# Nanobody replacements against a CENP-V/GFA domain-containing protein

The target is a CENP-V/GFA domain-containing protein from Rhodobacterales.

Target sequence: MSDMIQGRCHCGMVTFEVSRPEFAVRCNCSICRRYAATWAHCPPNEGRILTGEDHVTSYSWGDHLIDFHACKTCGCVTHWGPGSAADQDRFAVNLNMADPAALHGLRIRRFDGAESWEFLD

Starting nanobody (numbered sequentially, not by an antibody scheme): ELQLVESGGGLVQAGGSLTVSCAASGFTFSNPPSGWSRQAPGKERELVAGIHSDGRTNYADTVKGRFTISRDNAKNTLYLQMNSLKPEDTAMYYCARMLGESLGWEFAAYWGQGTQVTVSG

Folding the sequences together gives this model.
């Protein structure tokens, strides 16, 4: 039985569930460090946005392959998904939206997206 | 539809040089960051070289000083010039485009089918 992690934005309007990943990622690139996000990449069949997909404001830059979504009410960045130019359906959720107890024992890896494109640990 | 097609691989003697290229359709290499990875038999895929949208480059320690990544935005083509090749450089070489700045190269949005480089000697 898969171990599911549930998350919600602060006000509760946007919610998700995902299978517990092998590890989560903290990237230091320009946008990720500003969001302070902890990303779990979701295989298409192992996670979903449960409520509030239409209650987000979205931000994209550059080539518009990725949209970052934040709750319109409380501003939490809950997930990213395919942008207007995307050619795939990958998405990720921000595990900072989950209760800390749900993340107990989860490996969190730092990724150097700003310069080397390598995991630092 | 976005496609990446690698070419230019082949057999080369140790100490020799080879340039591989990656043609893109449906997007440009100038944004998001793009790069080259390789996978030798029985080993995990590793990042070899990357190029950022502002032109900054990065290289794996094992290839620094020998390999040079470049791009030609007018031709929408990414290149890897490989000099002083060693048998240890034998691998399938893949061009890659990152999904966005927040992702590691192993989570890049798009990979080509690869081009084989074999270094004899």

Every structure and binding outcome here is computed, not measured.

## The binder's CDR loops

Would the E101D variant bind the target more weakly than its parent, the starting nanobody, or more strongly?

Result: Probably neither; the prediction is roughly equal. The replacement shortens an acidic CDR3 side chain by one carbon and keeps its charge. Neither design can be placed reliably on the target, so there are no contacts to compare. The parent stays.

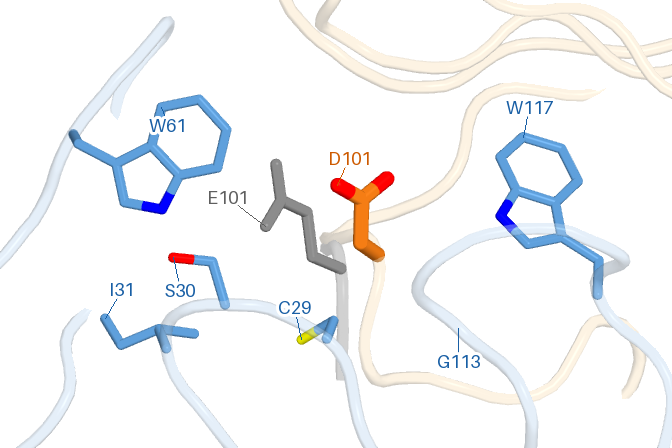
E101D with target residues C29, I31, W61 and W117, showing the old side chain in gray, the new one in orange and the target's residues in blue. Each close-up shows one of several predicted models, with close polar atoms joined by dashes; some don't hold up in repeat predictions, and the text doesn't count them.

Does N58Q improve recognition of the target?

Result: No, predicted recognition worsens. This CDR2 position keeps its polar amide, now on a longer side chain. The binder's placement remains uncertain, so contacts cannot explain the decline.

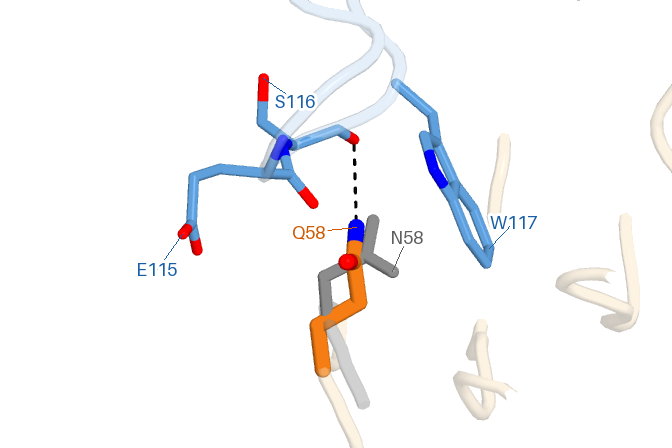
N58Q with target residues E115, S116 and W117.

Is the N58S variant worth pursuing for binding?

Result: No, it is predicted to bind worse. Serine offers a small hydroxyl side chain in place of the amide, again without a dependable pose. Neither a longer nor a shorter polar residue has helped here.

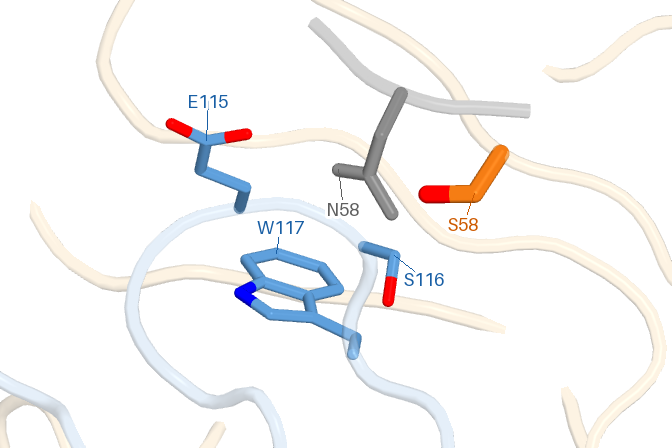
N58S with target residues E115, S116 and W117.

Briefly: what does N58D+S102F do to binding?

Result: Impairs it, by prediction. The variant adds a negative charge to CDR2 and a bulky aromatic ring to CDR3. Its placement is unresolved, and either replacement could be responsible.

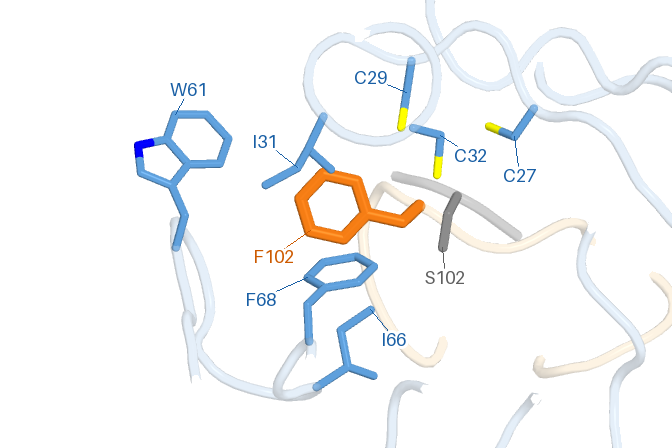
S102F with target residues including C27, C29, C32, W61 and F68.

Does S34T+S102G raise, lower or preserve binding?

Result: It is expected to preserve it. Threonine adds a methyl group in CDR1, while glycine removes a side chain and loosens the backbone in CDR3. No trustworthy pose emerges, and the starting nanobody remains the parent.

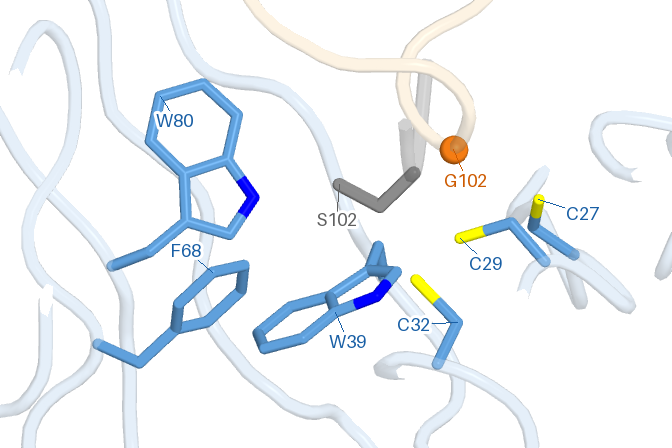
S102G with target residues including C27, C29, C32, W39 and W80.

Would the N58L+G104P variant bind more weakly than the parent, or more strongly?

Result: More strongly, the prediction says. Unlike its parent, this variant adopts a credible pose. L58 in CDR2 rests against the target's S116 and W117, and P104 in CDR3 lies against the target's V25, H41, F111 and F119.

A nonpolar leucine plausibly suits the tryptophan ring better than the polar residues tried at 58. Proline may both stiffen the loop and cover a largely hydrophobic patch. Neither replacement is tested alone, so the credit belongs to the pair, and both carry forward in the new parent.

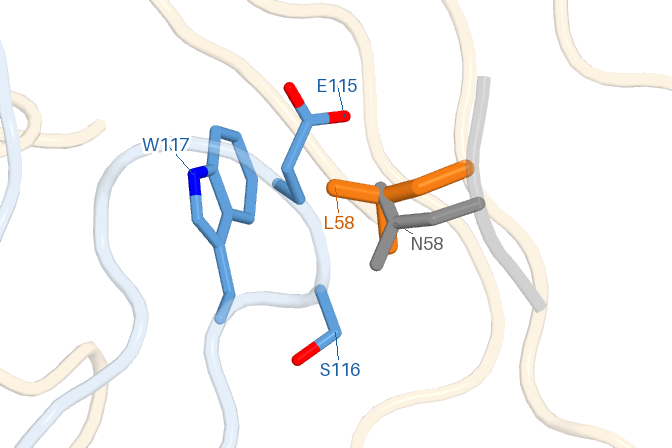
N58L with target residues E115, S116 and W117.

## Near the target's R90, E115 and D87

Does F107I improve recognition of the target?

Result: No; predicted recognition is essentially unaffected. In the parent, CDR3's F107 touches the target's F23 and H41, and its backbone hydrogen-bonds to the target's R90. Isoleucine gives up F23 but keeps the rest, suggesting that the aromatic ring is dispensable. The parent retains F107.

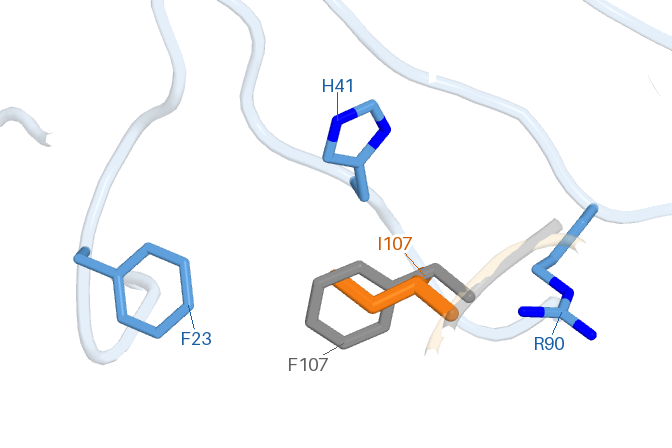
F107I with target residues F23, H41 and R90.

Is the R56E variant worth pursuing for binding?

Result: No, it is predicted to bind far worse. R56 in CDR2 forms a salt bridge with the target's E115 and a hydrogen bond to the backbone of the target's A114. With glutamate, the binder has no reliable placement. The likely reason is that reversing the charge turns attraction to E115 into repulsion and also removes the hydrogen-bond donor.

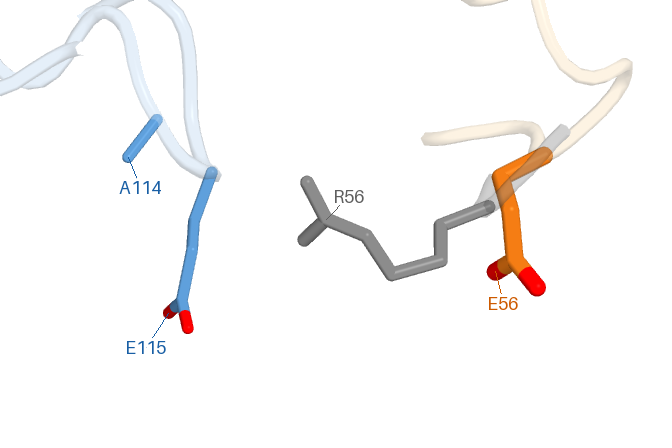
R56E with target residues A114 and E115.

In short: how does Y110W affect binding?

Result: No appreciable effect is predicted. Y110 in CDR3 hydrogen-bonds to the side chain and backbone of the target's D87 and leans on D87 and Q88. Tryptophan, larger and without the hydroxyl, makes no consistent target contact. Elsewhere, the binder's H52 gains a hydrogen bond to the target's W117, while the binder's R97 loses its salt bridge with the target's D63. These changes may offset one another, or the tyrosine's contacts may contribute little. Y110 stays.

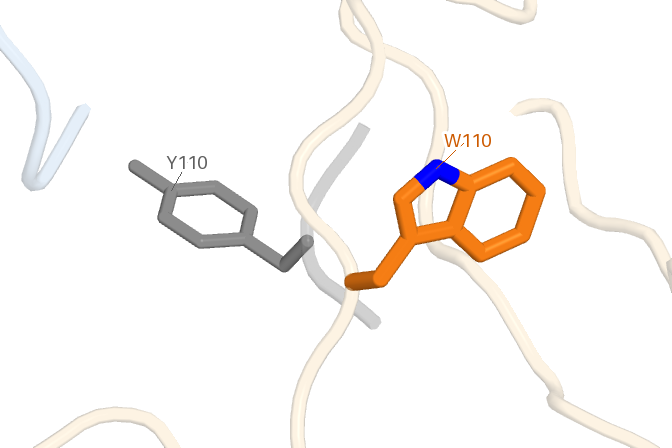
Y110W with the old binder laid onto the new pose and no target residue close enough to be drawn.

## Around the target's W117

Does E101M+W105G raise, lower or preserve binding?

Result: It lowers predicted binding sharply. In the parent's CDR3, E101 only grazes the target's C27, C29, F111, G113 and W117, and W105 just brushes F111 and W117. The variant can no longer be positioned with confidence, a loss that such light contacts do not readily explain. Removing a charge and trading a large ring for flexible glycine may disturb the loop's shape, but the two effects cannot be separated.

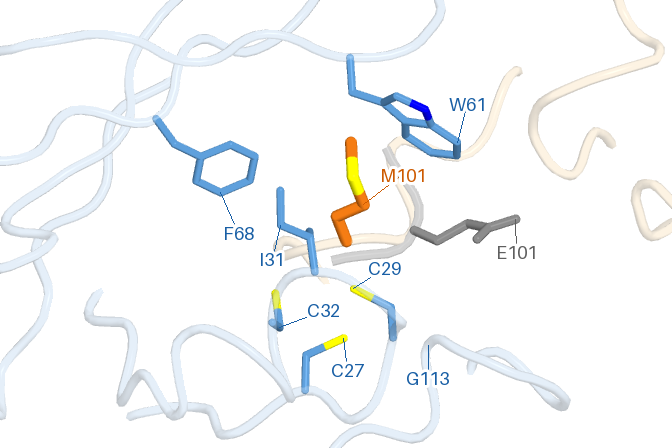
E101M with target residues including C27, C29, I31, W61 and G113.

Would the H52L variant bind more weakly than the parent, or more strongly?

Result: Weaker binding is expected. H52 in CDR2 sits against the target's E115 and W117 and hydrogen-bonds to the E115 backbone. With leucine, the pose becomes uncertain. A leucine side chain cannot make that bond, so this position probably needs polar character as well as a snug fit.

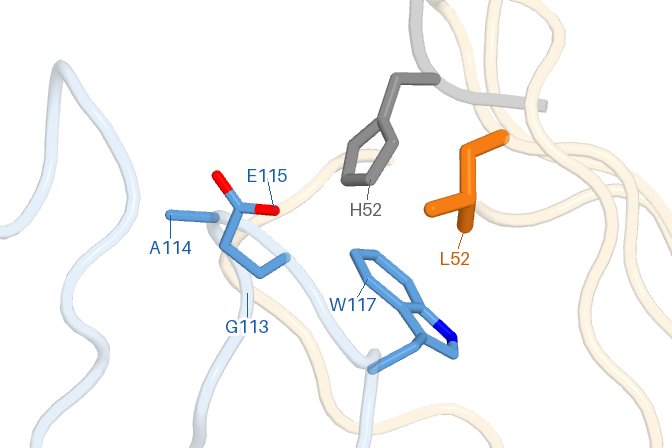
H52L with target residues G113, A114, E115 and W117.

Does L58K+F107L improve recognition of the target?

Result: No, predicted recognition worsens greatly. The parent's L58 meets the target's S116 and W117, and its F107 meets the target's F23, H41 and R90; the variant has no dependable pose. Because isoleucine is tolerated at 107, a charged lysine beside W117 is the likelier culprit, although leucine at 107 is not tested alone.

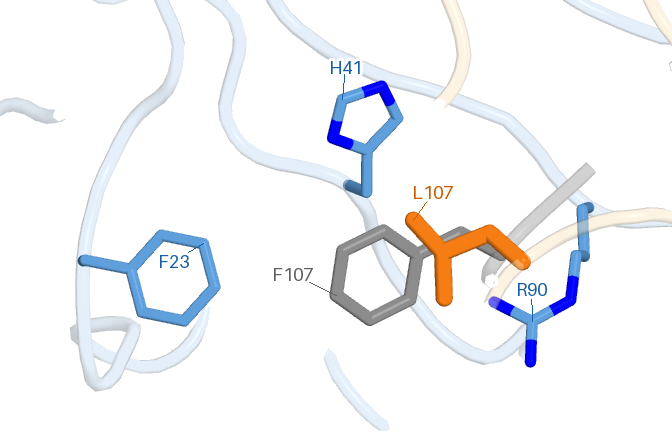
F107L with target residues F23, H41 and R90.

Is the L58F+Y110F variant worth pursuing for binding?

Result: No, its modelled binding is worse. At 58, a rigid ring replaces the leucine beside the target's S116 and W117. At 110, the binder loses the hydroxyl available for bonding to the target's D87. The resulting placement is unreliable. Since Y110W sheds the D87 bonds at little net cost, poor fit at 58 is a reasonable but unproven explanation.

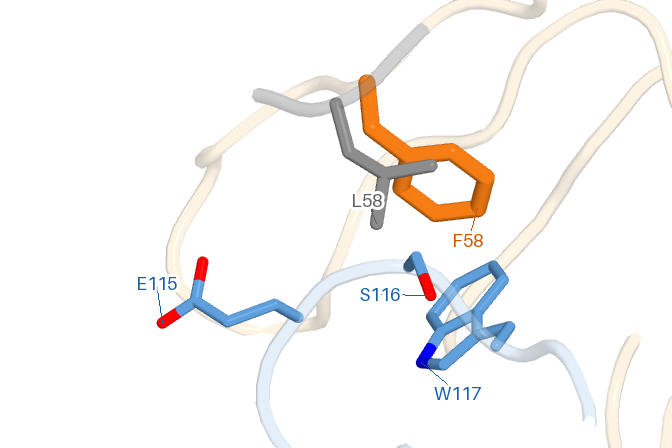
L58F with target residues E115, S116 and W117.

## CDR3 and the target's aromatic and cysteine residues

Briefly: what does G100F do to binding?

Result: Improves it, according to the prediction. G100 in CDR3 has no lasting contact with the target, whereas phenylalanine reaches the target's I66, F68 and W80. Covering this hydrophobic cluster with a nonpolar ring probably drives the gain.

Nearby contacts shift too. The binder's L99, E101 and S102 now press against the target's W80, G113 and C27, respectively, while the binder's F107 releases the target's F23 and H41. G100F joins N58L+G104P in the new parent.

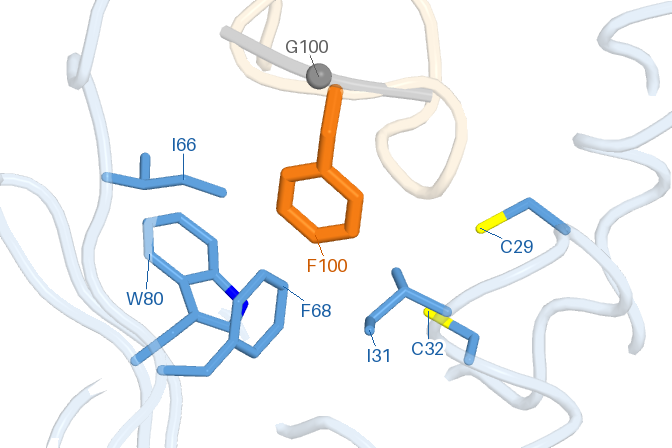
G100F with target residues C29, I31, C32, I66, F68 and W80.

Does G50M+P104W raise, lower or preserve binding?

Result: It lowers computed binding by a wide margin. In CDR2, G50 scarcely reaches the target's W117, while methionine rests against it. In CDR3, P104 contacts the target's F119 in this parent, while tryptophan also covers F23, V25, H41 and F111. The binder's S102 and F107 pick up the target's C29 and H41, respectively.

However, the binder's framework residue L47 leaves W117, and its H52 loses both its packing against the target's E115 and its hydrogen bond to that backbone. The added bulk may push the binder out of a better seating, though neither replacement is isolated. New contacts do not necessarily make a better interface, and the parent stays.

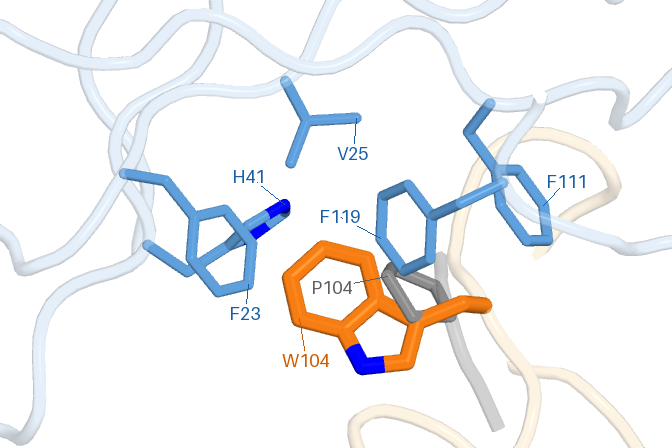
P104W with target residues F23, V25, H41, F111 and F119.

Would the S102G+L103A variant bind more weakly than the parent, or more strongly?

Result: Much more strongly, by prediction. In the parent's CDR3, S102 rests on the target's C27, and L103 on the target's H41 and W80. Their smaller successors make only glancing contact: G102 with the target's C27, C29, C32, H41 and F111, and A103 with H41 and F111.

The gains appear at neighboring positions. The binder's M98 now meets the target's F111, and its F100 extends to the target's C29 and W61, although the backbone of the binder's A108 loses a hydrogen bond to the target's R90. Trimming the loop plausibly lets its hydrophobic residues settle more closely. S102G brings no gain alongside S34T in the starting nanobody, so the benefit may depend on L103A or on the replacements already in this parent. Both are kept.

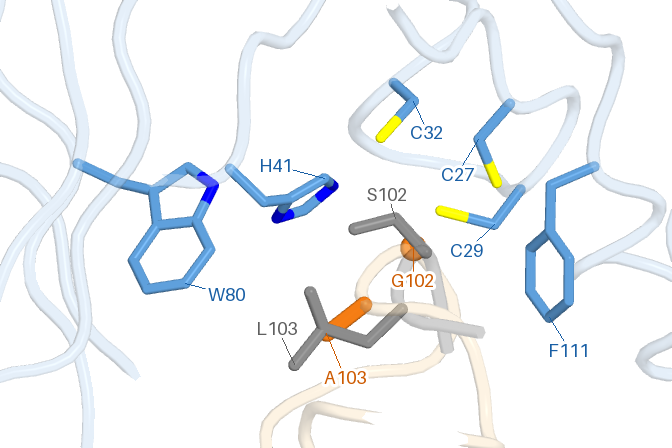
S102G+L103A with target residues C27, C29, C32, H41, W80 and F111.

## The whole interface

The best design overall carries N58L+G100F+S102G+L103A+G104P. It is predicted to bind far better than the starting nanobody, with moderate confidence in the modelled interface.

Final sequence: ELQLVESGGGLVQAGGSLTVSCAASGFTFSNPPSGWSRQAPGKERELVAGIHSDGRTLYADTVKGRFTISRDNAKNTLYLQMNSLKPEDTAMYYCARMLFEGAPWEFAAYWGQGTQVTVSG

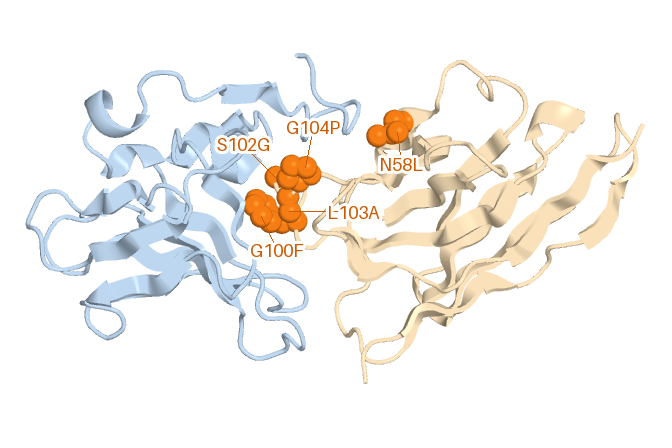
The final complex, with the target in pale blue, the binder in pale orange and the side chains that differ from the start as orange spheres.

What does this target want from a binder? In CDR3, the predictions favor a large hydrophobic residue with compact ones close behind it. The binder's F100 covers the target's C29, I31, C32, W61, I66, F68 and W80, with nonpolar support from its own M98 and L99. Small residues at 102 and 103 appear to give these room, and proline at 104 lies against the target's V25, H41, F111 and F119.

In CDR2, they favor a match to the target's stretch from A114 to W117: a hydrogen-bonding histidine at 52, a positive arginine at 56 facing E115, and a medium-sized nonpolar leucine at 58 beside W117. Binder positions 107 and 110 seem more forgiving, accepting isoleucine and tryptophan, respectively, without clear gain or loss.

The predictions argue against a negative charge at 56, leucine at 52, and glutamine or serine at 58. On the less direct evidence of paired replacements, they also discourage charged or aromatic residues at 58, phenylalanine at 102, added bulk at 50 and 104, and giving up E101 and W105 together.